# Tuning a minibinder against a tail fiber assembly protein

The target is a tail fiber assembly protein from Pseudomonadota.

Target sequence: MKTYARIENGRVAEIITSMVYEVDAPVPPQGEQTPVDWPTFKAGDEVPIDRRFIPELVATLVDVTGLAVKEGDAYSGGKFSTYIPPAPSPAEILARNTSTRDTLLGIATARIAPLQDAADLGVATSAESSALTSWKQYRVAVNRADLTQAPPAWPSQPA

Starting binder: MKMEVIYEEIYETKKGVKVKAQILEYDGKIFHKFIIQKGDKVYELIYSPFPKEDFSEEKVKEMNAQAERQVRMLES

Folding the sequences together gives this model.
């Protein structure tokens, strides 16, 4: 029984397992000449791969019978290996962390604005004054984080 | 092959792949045959037959899924 790996873009996209015929081939017509290409398969015989798929698909298959090849493995130069994704680049790390920082700054700004208004009007409660200080400290720390790290040392968000 | 066609479905994809999907019966067996065409290329596939008594909607769905896999390859 044969097993195939379908290769797409240097990767194993699919593992295709064997198929067997469920029934014997149909009986040829009696009293007529049997057609040249009449099938002769028996129940339990393996179905040939080129009977299962078009030639373009078959051309992407590699016989991996008895090999420990799995979906997602790399295939190059006739050899399989475990795929190792590329590490994110410094630019990708910076872009991701900048987006996170901007989100955290936005959250902090939204929490600060009404607290600051209460303080400016001289009507902030003790709890509001404490929250204002905590959120301002948080926003300063978020803005100063080293965005080149994976992950940055993000400050703990206030309660 | 001179088999009785008991069901036929014909469709064309947006990318110009034409499919004729047939259910055939012969000698107490059900065959799924696909005639797939893109441009000047014509493909004929006859999926592994099974006993008539095992015919079901699930078998039809399984074989149509197989044909769709070939169609996706031709569209890519």
């Amino acid at each position: 029984m044969k097993t195939y790996a379908r290769i797409e873009n240097g990767r194993v996209a699919e593992i295709i397992t064997s198929m067997v015929y469920e029934v014997d081939a149909p009986v040829p017509p009696q009293g007529e000449q049997t057609p040249v290409d009449w099938p002769t398969f028996k129940a339990g015989d393996e179905v040939p791969i080129d009977r299962r798929f078009i030639p373009e698909l078959v051309a992407t298959l590699v016989d991996v019978t008895g090999l420990a090849v799995k979906e997602g493995d790399a295939y190059s130069g006739g050899k399989f290996s475990t795929y190792i994704p590329p590490a994110p680049s410094p630019a990708e790390i910076l872009a991701r962390n900048t987006s996170t920082r901007d989100t955290l700054l936005g959250i902090a700004t939204a929490r600060i604005a009404p607290l600051q208004d209460a303080a400016d009007l001289g009507v902030a409660t003790s709890a509001e004054s404490s929250a204002l200080t905590s959120w301002k400290q948080y926003r300063v720390a978020v803005n100063r984080a080293d965005l080149t790290q994976a992950p940055p040392a993000w400050p703990s968000q206030p309660a | 092959m001179k088999m009785e066609v008991i069901y036929e479905e014909i469709y064309e994809t947006k990318k110009g792949v034409k499919v004729k999907a047939q259910i055939l019966e012969y000698d107490g067996k059900i065959f799924h045959k696909f005639i797939i065409q893109k441009g000047d290329k014509v493909y004929e596939l006859i999926y592994s037959p099974f006993p008539k008594e095992d015919f079901s909607e699930e078998k039809v769905k399984e074989m149509n899924a197989q044909a769709e896999r070939q169609v996706r390859m031709l569209e890519s």

Every structure and every effect on binding described here is a computed prediction, not a measurement.

## The loop at binder position 27 and the binder's helix

Q: The binder's D27 sits in a loop, resting against target P26 and V27 and hydrogen bonding to the V27 backbone. Does D27->K damage the interface?

A: Yes, predicted binding suffers badly. The variant has no reliable placement on the target, so its contacts are unknown. A long, positive lysine may be a poor substitute for aspartate, which often suits tight turns. The starting design remains the baseline.

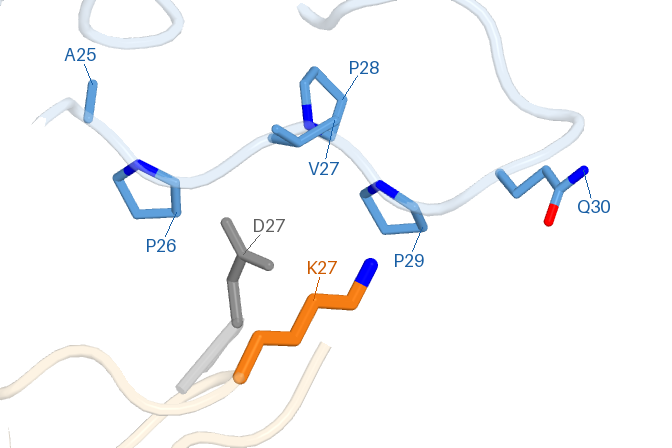
Binder D27->K near target P26, V27 and P28, with the old side chain in gray, the new one in orange and target residues in blue. In every panel, a dashed line is a polar contact in that particular model; only those that persist from model to model count as bonds in the text.

Q: On the binder's helix, Q66 hydrogen bonds to the backbone of target R52 and leans on F53. Does the Q66->I variant bind more tightly than the baseline?

A: No, it is predicted to bind less tightly, and its position on the target becomes uncertain. A wholly nonpolar side chain may be unwelcome beside the target's polar backbone.

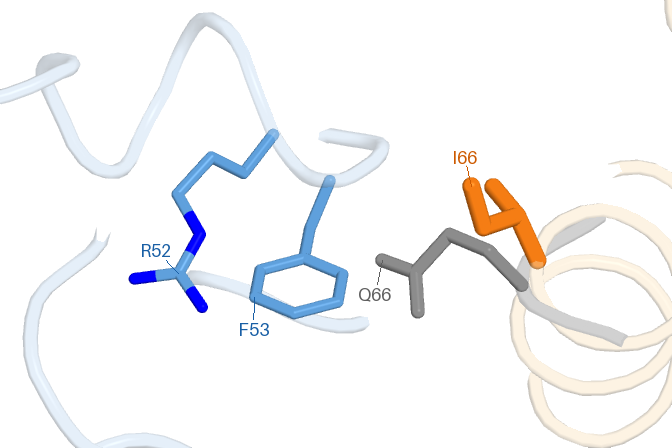
Binder Q66->I beside target R52 and F53.

Q: K59, also on the binder's helix, forms a salt bridge with target E22. How does K59->N rate as a mutation?

A: Harmful, most likely. Asparagine makes no lasting target contact, probably because it is too short and uncharged. Binder F50 now touches E22, but binder Y26 and D27 lose contacts with target V27.

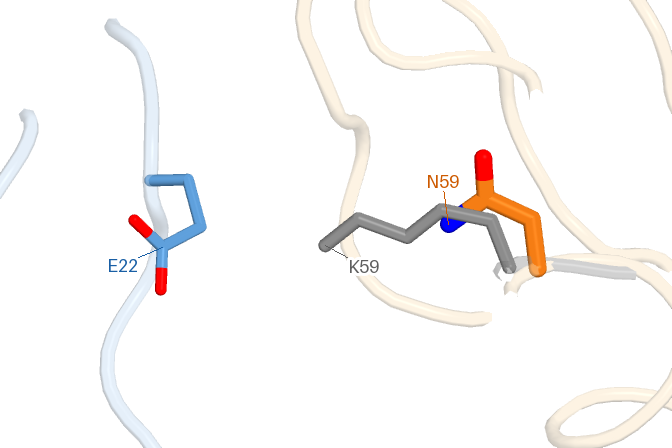
Binder K59->N beside target E22.

Q: This step returns to binder D27, which lies against target P26 and V27. Does D27->L enhance binding?

A: No, it sharply reduces predicted binding, again leaving no trustworthy arrangement of the complex. Since both lysine and leucine fare poorly, the loop may need a compact, polar residue to hold its shape.

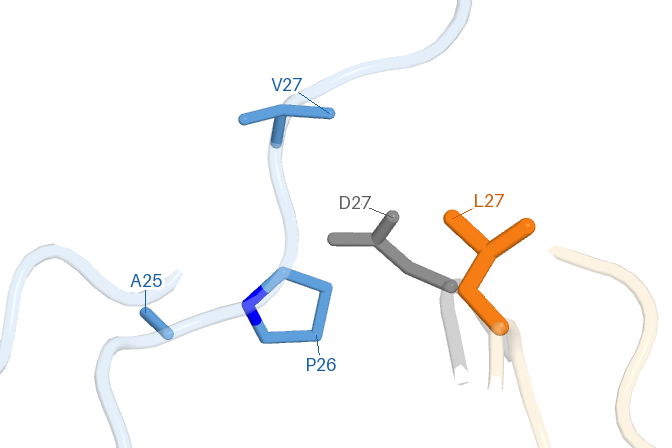
Binder D27->L near target A25, P26 and V27.

Q: Near the end of the binder's helix, M73 lies across target I54, E56 and L57. Does M73->I make the binder stickier?

A: No, it is modelled as about equally sticky, and the baseline keeps methionine. Isoleucine gives up target I54 but still meets E56 and L57, so it apparently covers enough of this largely hydrophobic patch.

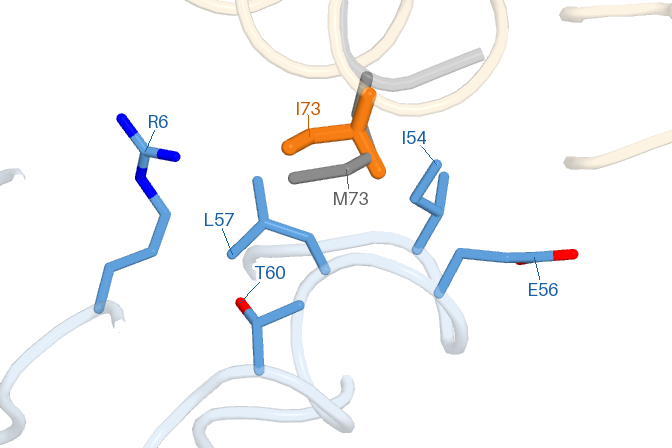
Binder M73->I among target I54, E56, L57 and T60.

Q: M63, on the same binder helix, has no consistent contact with the target. Does M63->R push affinity up or down?

A: Up, according to the prediction. Arginine forms a salt bridge with target E22, joining binder K59. Elsewhere, binder R69 leaves target L57 and approaches the like-charged target R6, but the new charge pair seems to outweigh that. M63->R enters the baseline.

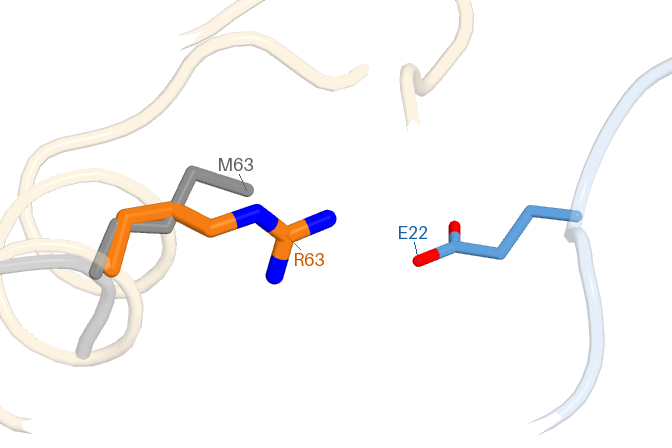
Binder M63->R beside target E22.

Q: Binder R63 now pairs with target E22. Would R63->F damage the interface?

A: Yes, binding is expected to suffer. Phenylalanine finds no stable partner, and binder R69 returns to target L57, away from R6. Neither methionine nor phenylalanine engages E22, which suggests that arginine helps through its charge more than its bulk.

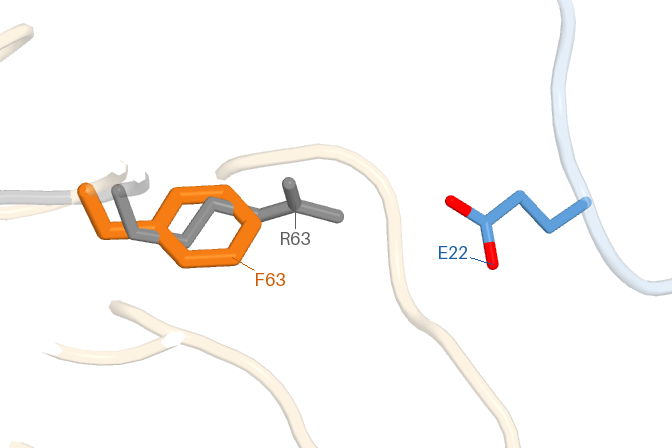
Binder R63->F beside target E22.

## The target's backbone from R52 to I54

Q: Q70, on the binder's helix, touches target F53 and I54 and hydrogen bonds to the I54 backbone. Does the Q70->N variant bind more tightly than the baseline?

A: Yes, tighter binding is predicted. Asparagine keeps those contacts and also bonds to the backbone of target R52. Binder Y47 and Q66 gain hydrogen bonds to R52 as well. Shortening the side chain by one carbon probably positions the amide better along the target's backbone. Q70->N is carried forward.

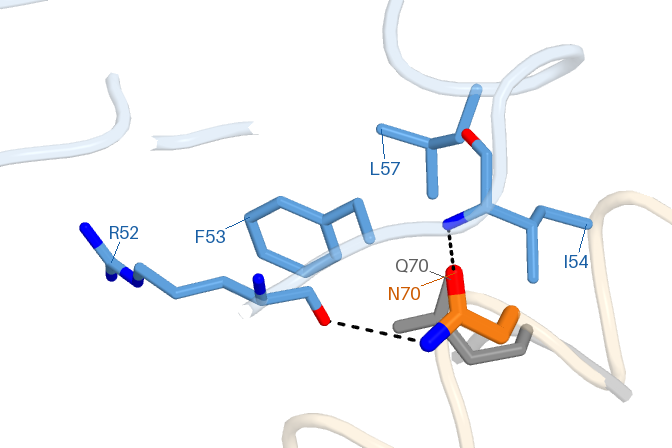
Binder Q70->N near target R52, F53 and I54.

Q: Binder N70 bridges the backbones of target R52 and I54 while touching F53. Does N70->Y enhance binding?

A: No, computed binding falls steeply, and the binder cannot be placed with confidence. Tyrosine's ring is probably too large for this spot, and it cannot reproduce the amide's hydrogen bonding geometry.

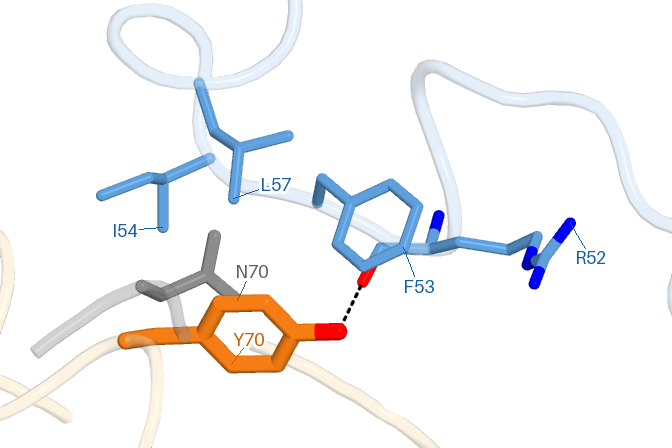
Binder N70->Y near target R52, F53, I54 and L57.

## Across the binder's sheet, loops and helix

Q: The binder's F31, in the third strand, rests on target P26, and its loop residue S48 touches target Y21. How does F31->Y + S48->I rate?

A: Harmful, most likely. I48 spreads over target M19, Y21 and V47, but Y31 only grazes P26, and binder Y26 and D27 lose their hydrogen bonds to target V27. Those losses may outweigh the added hydrophobic contact, though neither mutation can be blamed alone.

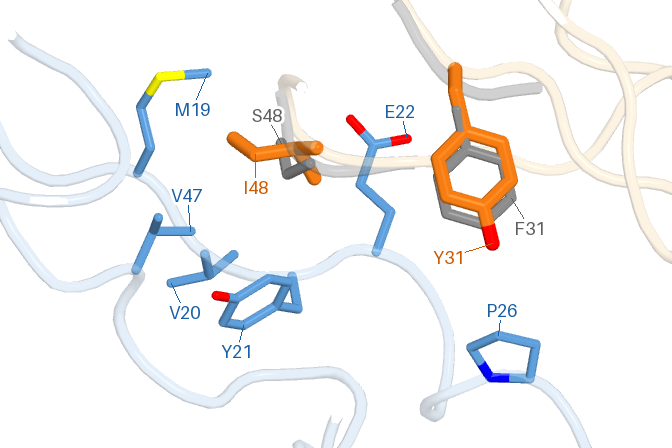
Binder F31->Y + S48->I with target M19, Y21, P26 and V47.

Q: In the current baseline, binder Q66 hydrogen bonds to target R52 and contacts M19 and F53. Does Q66->T make the binder stickier?

A: No, it is predicted to be about equally sticky, so Q66 stays. Threonine touches only F53, while binder Y47 loses its bond to target R52 and binder R69 no longer rests on target E14. Glutamine's hydrogen bond therefore looks dispensable here. Threonine may be tolerated better than isoleucine because it is smaller and polar, although the baselines differ.

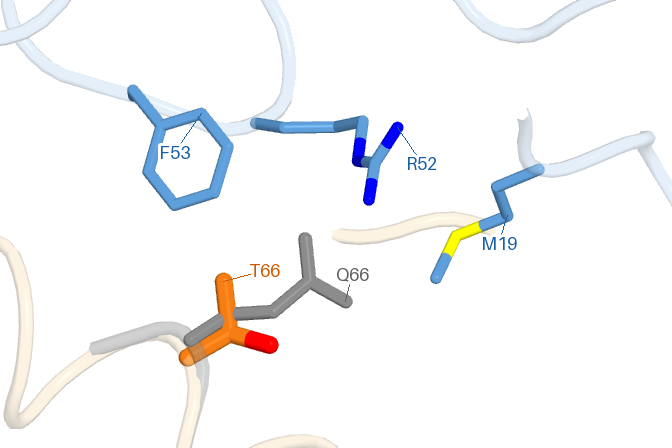
Binder Q66->T near target M19, R52 and F53.

Q: The binder's N-terminal M1 lies on target W38 and P39, and its M73 covers target I54, E56 and L57. Does M1->A + M73->S move affinity up or down?

A: Down, by the computed estimate. A1 touches target P29 instead, and S73 reaches only L57. The bond from binder Y47 to target R52 goes, as does the packing of binder R69 against target E14. Poorer coverage of the hydrophobic patch is a plausible cause, but the two mutations are not separated.

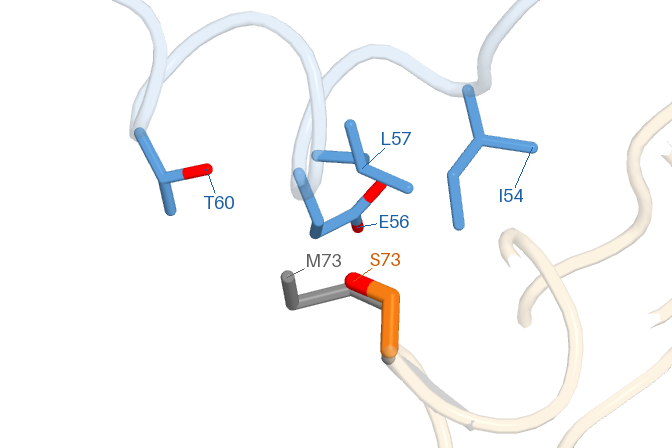
Binder M73->S among target I54, E56, L57 and T60.

Q: K29, in the binder's third strand, lies along target V23 and P26, while binder M73 sits on the patch around target L57. Does K29->R + M73->G damage the interface?

A: Yes, modelled binding suffers. R29 keeps lysine's contacts and adds a hydrogen bond to the backbone of target D24, but G73 hardly reaches L57. Binder Y47 and Q66 also lose their bonds to target R52. Together with the previous step, this hints that position 73 needs a substantial side chain.

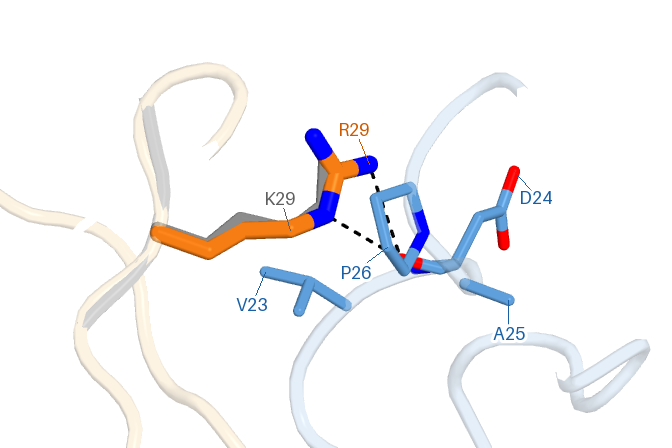
Binder K29->R beside target V23, D24 and P26.

Q: L45, in the binder's fourth strand, only brushes target R51, R52 and I54. Does the L45->A variant bind more tightly than the baseline?

A: No, it is predicted to bind far less tightly. Alanine loses touch with the target, and binder Y47 loses its bond to the R52 backbone. These small changes do not explain so large a drop. Perhaps leucine braces the binder's own structure beneath the interface.

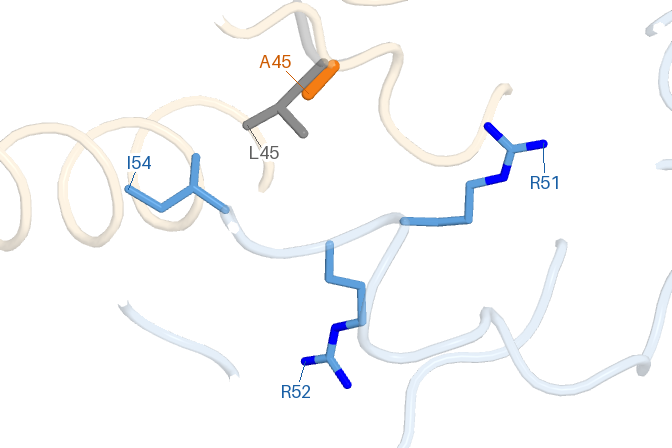
Binder L45->A near target R51, R52 and I54.

## The target's proline-rich loop

Q: Binder K29 and F31 both contact target P26, with K29 also touching V23. Does K29->W + F31->V make the binder stickier?

A: No, it is expected to be much less sticky. W29 keeps lysine's partners, but V31 falls out of contact. Binder Y26 and D27 come away from P26, and D27 loses its bond to target V27. New contacts from binder L45 to target I54 and binder P49 to target P26 do not appear to compensate. Enlarging one neighbor while shrinking the other may distort the surface that holds this loop.

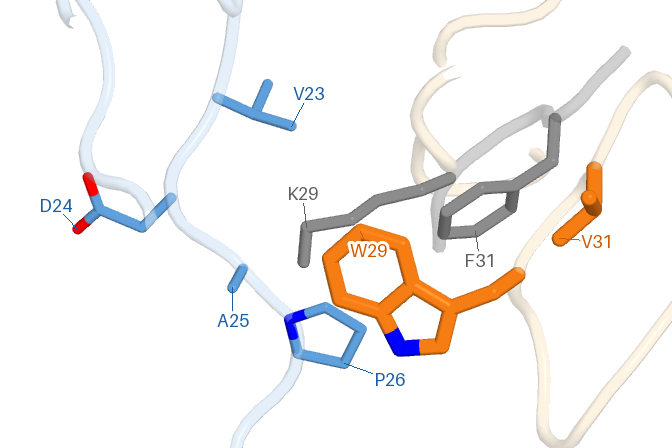
Binder K29->W + F31->V beside target V23, D24, A25 and P26.

Q: Binder M1 rests on target W38 and P39, and binder K29 on target V23 and P26. Does M1->G + K29->L push affinity up or down?

A: Up, the prediction says, and both mutations join the baseline. L29 meets the same V23 and P26, nonpolar partners that plausibly suit leucine better than lysine. G1 makes a backbone-to-backbone hydrogen bond with target Q30, while binder K2 settles against Q30 and binder M3 against target P29 and W38. In exchange, binder Y26 leaves W38 and binder D27 releases target V27. Either mutation, or both, could account for the gain.

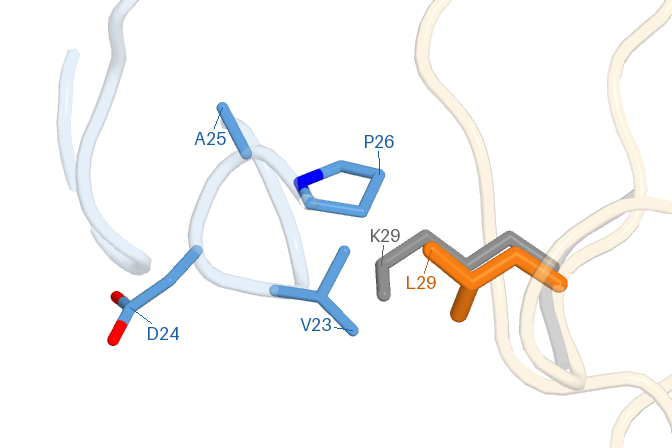
Binder K29->L beside target V23 and P26.

## The binder's helix at target F53

Q: In this baseline, binder N70 still bonds to the backbones of target R52 and I54 and touches F53. Does N70->Y damage the interface in this setting?

A: Yes, predicted binding suffers severely, with no dependable placement of the binder. The same result in two backgrounds suggests that the site itself has little room for an aromatic ring.

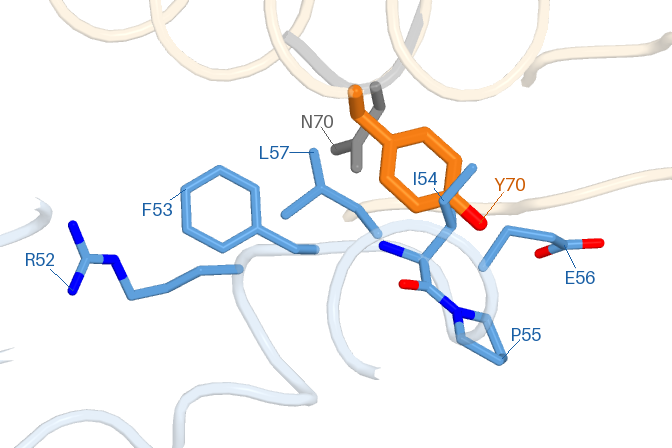
Binder N70->Y, laid onto the baseline's pose, near target R52, F53 and I54.

## What the target wants at its interface

The best design of the series carries M1->G + K29->L + M63->R + Q70->N. It is predicted to bind far better than the start, with a confidently modelled interface.

Final binder: GKMEVIYEEIYETKKGVKVKAQILEYDGLIFHKFIIQKGDKVYELIYSPFPKEDFSEEKVKERNAQAERNVRMLES

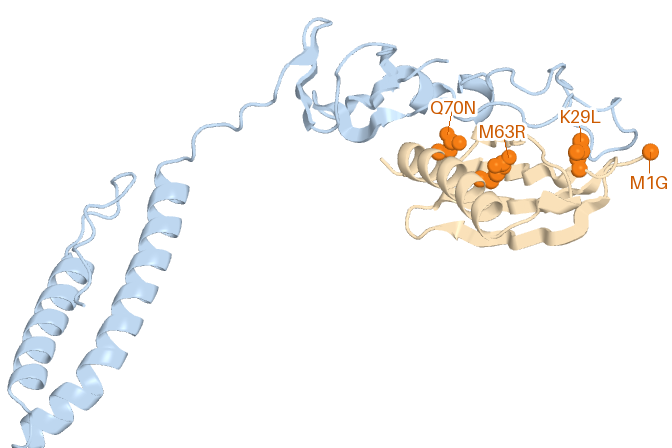
The whole final complex, with the target in pale blue, the binder in pale orange and side chains that differ from the start as orange spheres.

On the binder's helix, the predictions favor a short amide at position 70, where asparagine bonds to the backbones of target R52 and I54. They also favor long, positive side chains at 59 and 63, facing target E22. Position 73 accepts methionine or isoleucine over target E56 and L57, and position 66 accepts glutamine or threonine beside target F53.

Against the target's proline-rich loop, the favored binder has aspartate at 27, leucine at 29 and phenylalanine at 31, with glycine at the N-terminus. The evidence for positions 1, 29 and 31 comes only from paired mutations, so it is less firm. Leucine at 45 is worth keeping despite its light contact with the target.

The predictions argue against tyrosine at binder position 70, lysine or leucine at 27, alanine at 45, isoleucine at 66 and removing either positive charge near target E22. More tentatively, they also argue against shrinking the binder's side chains at 31 and 73.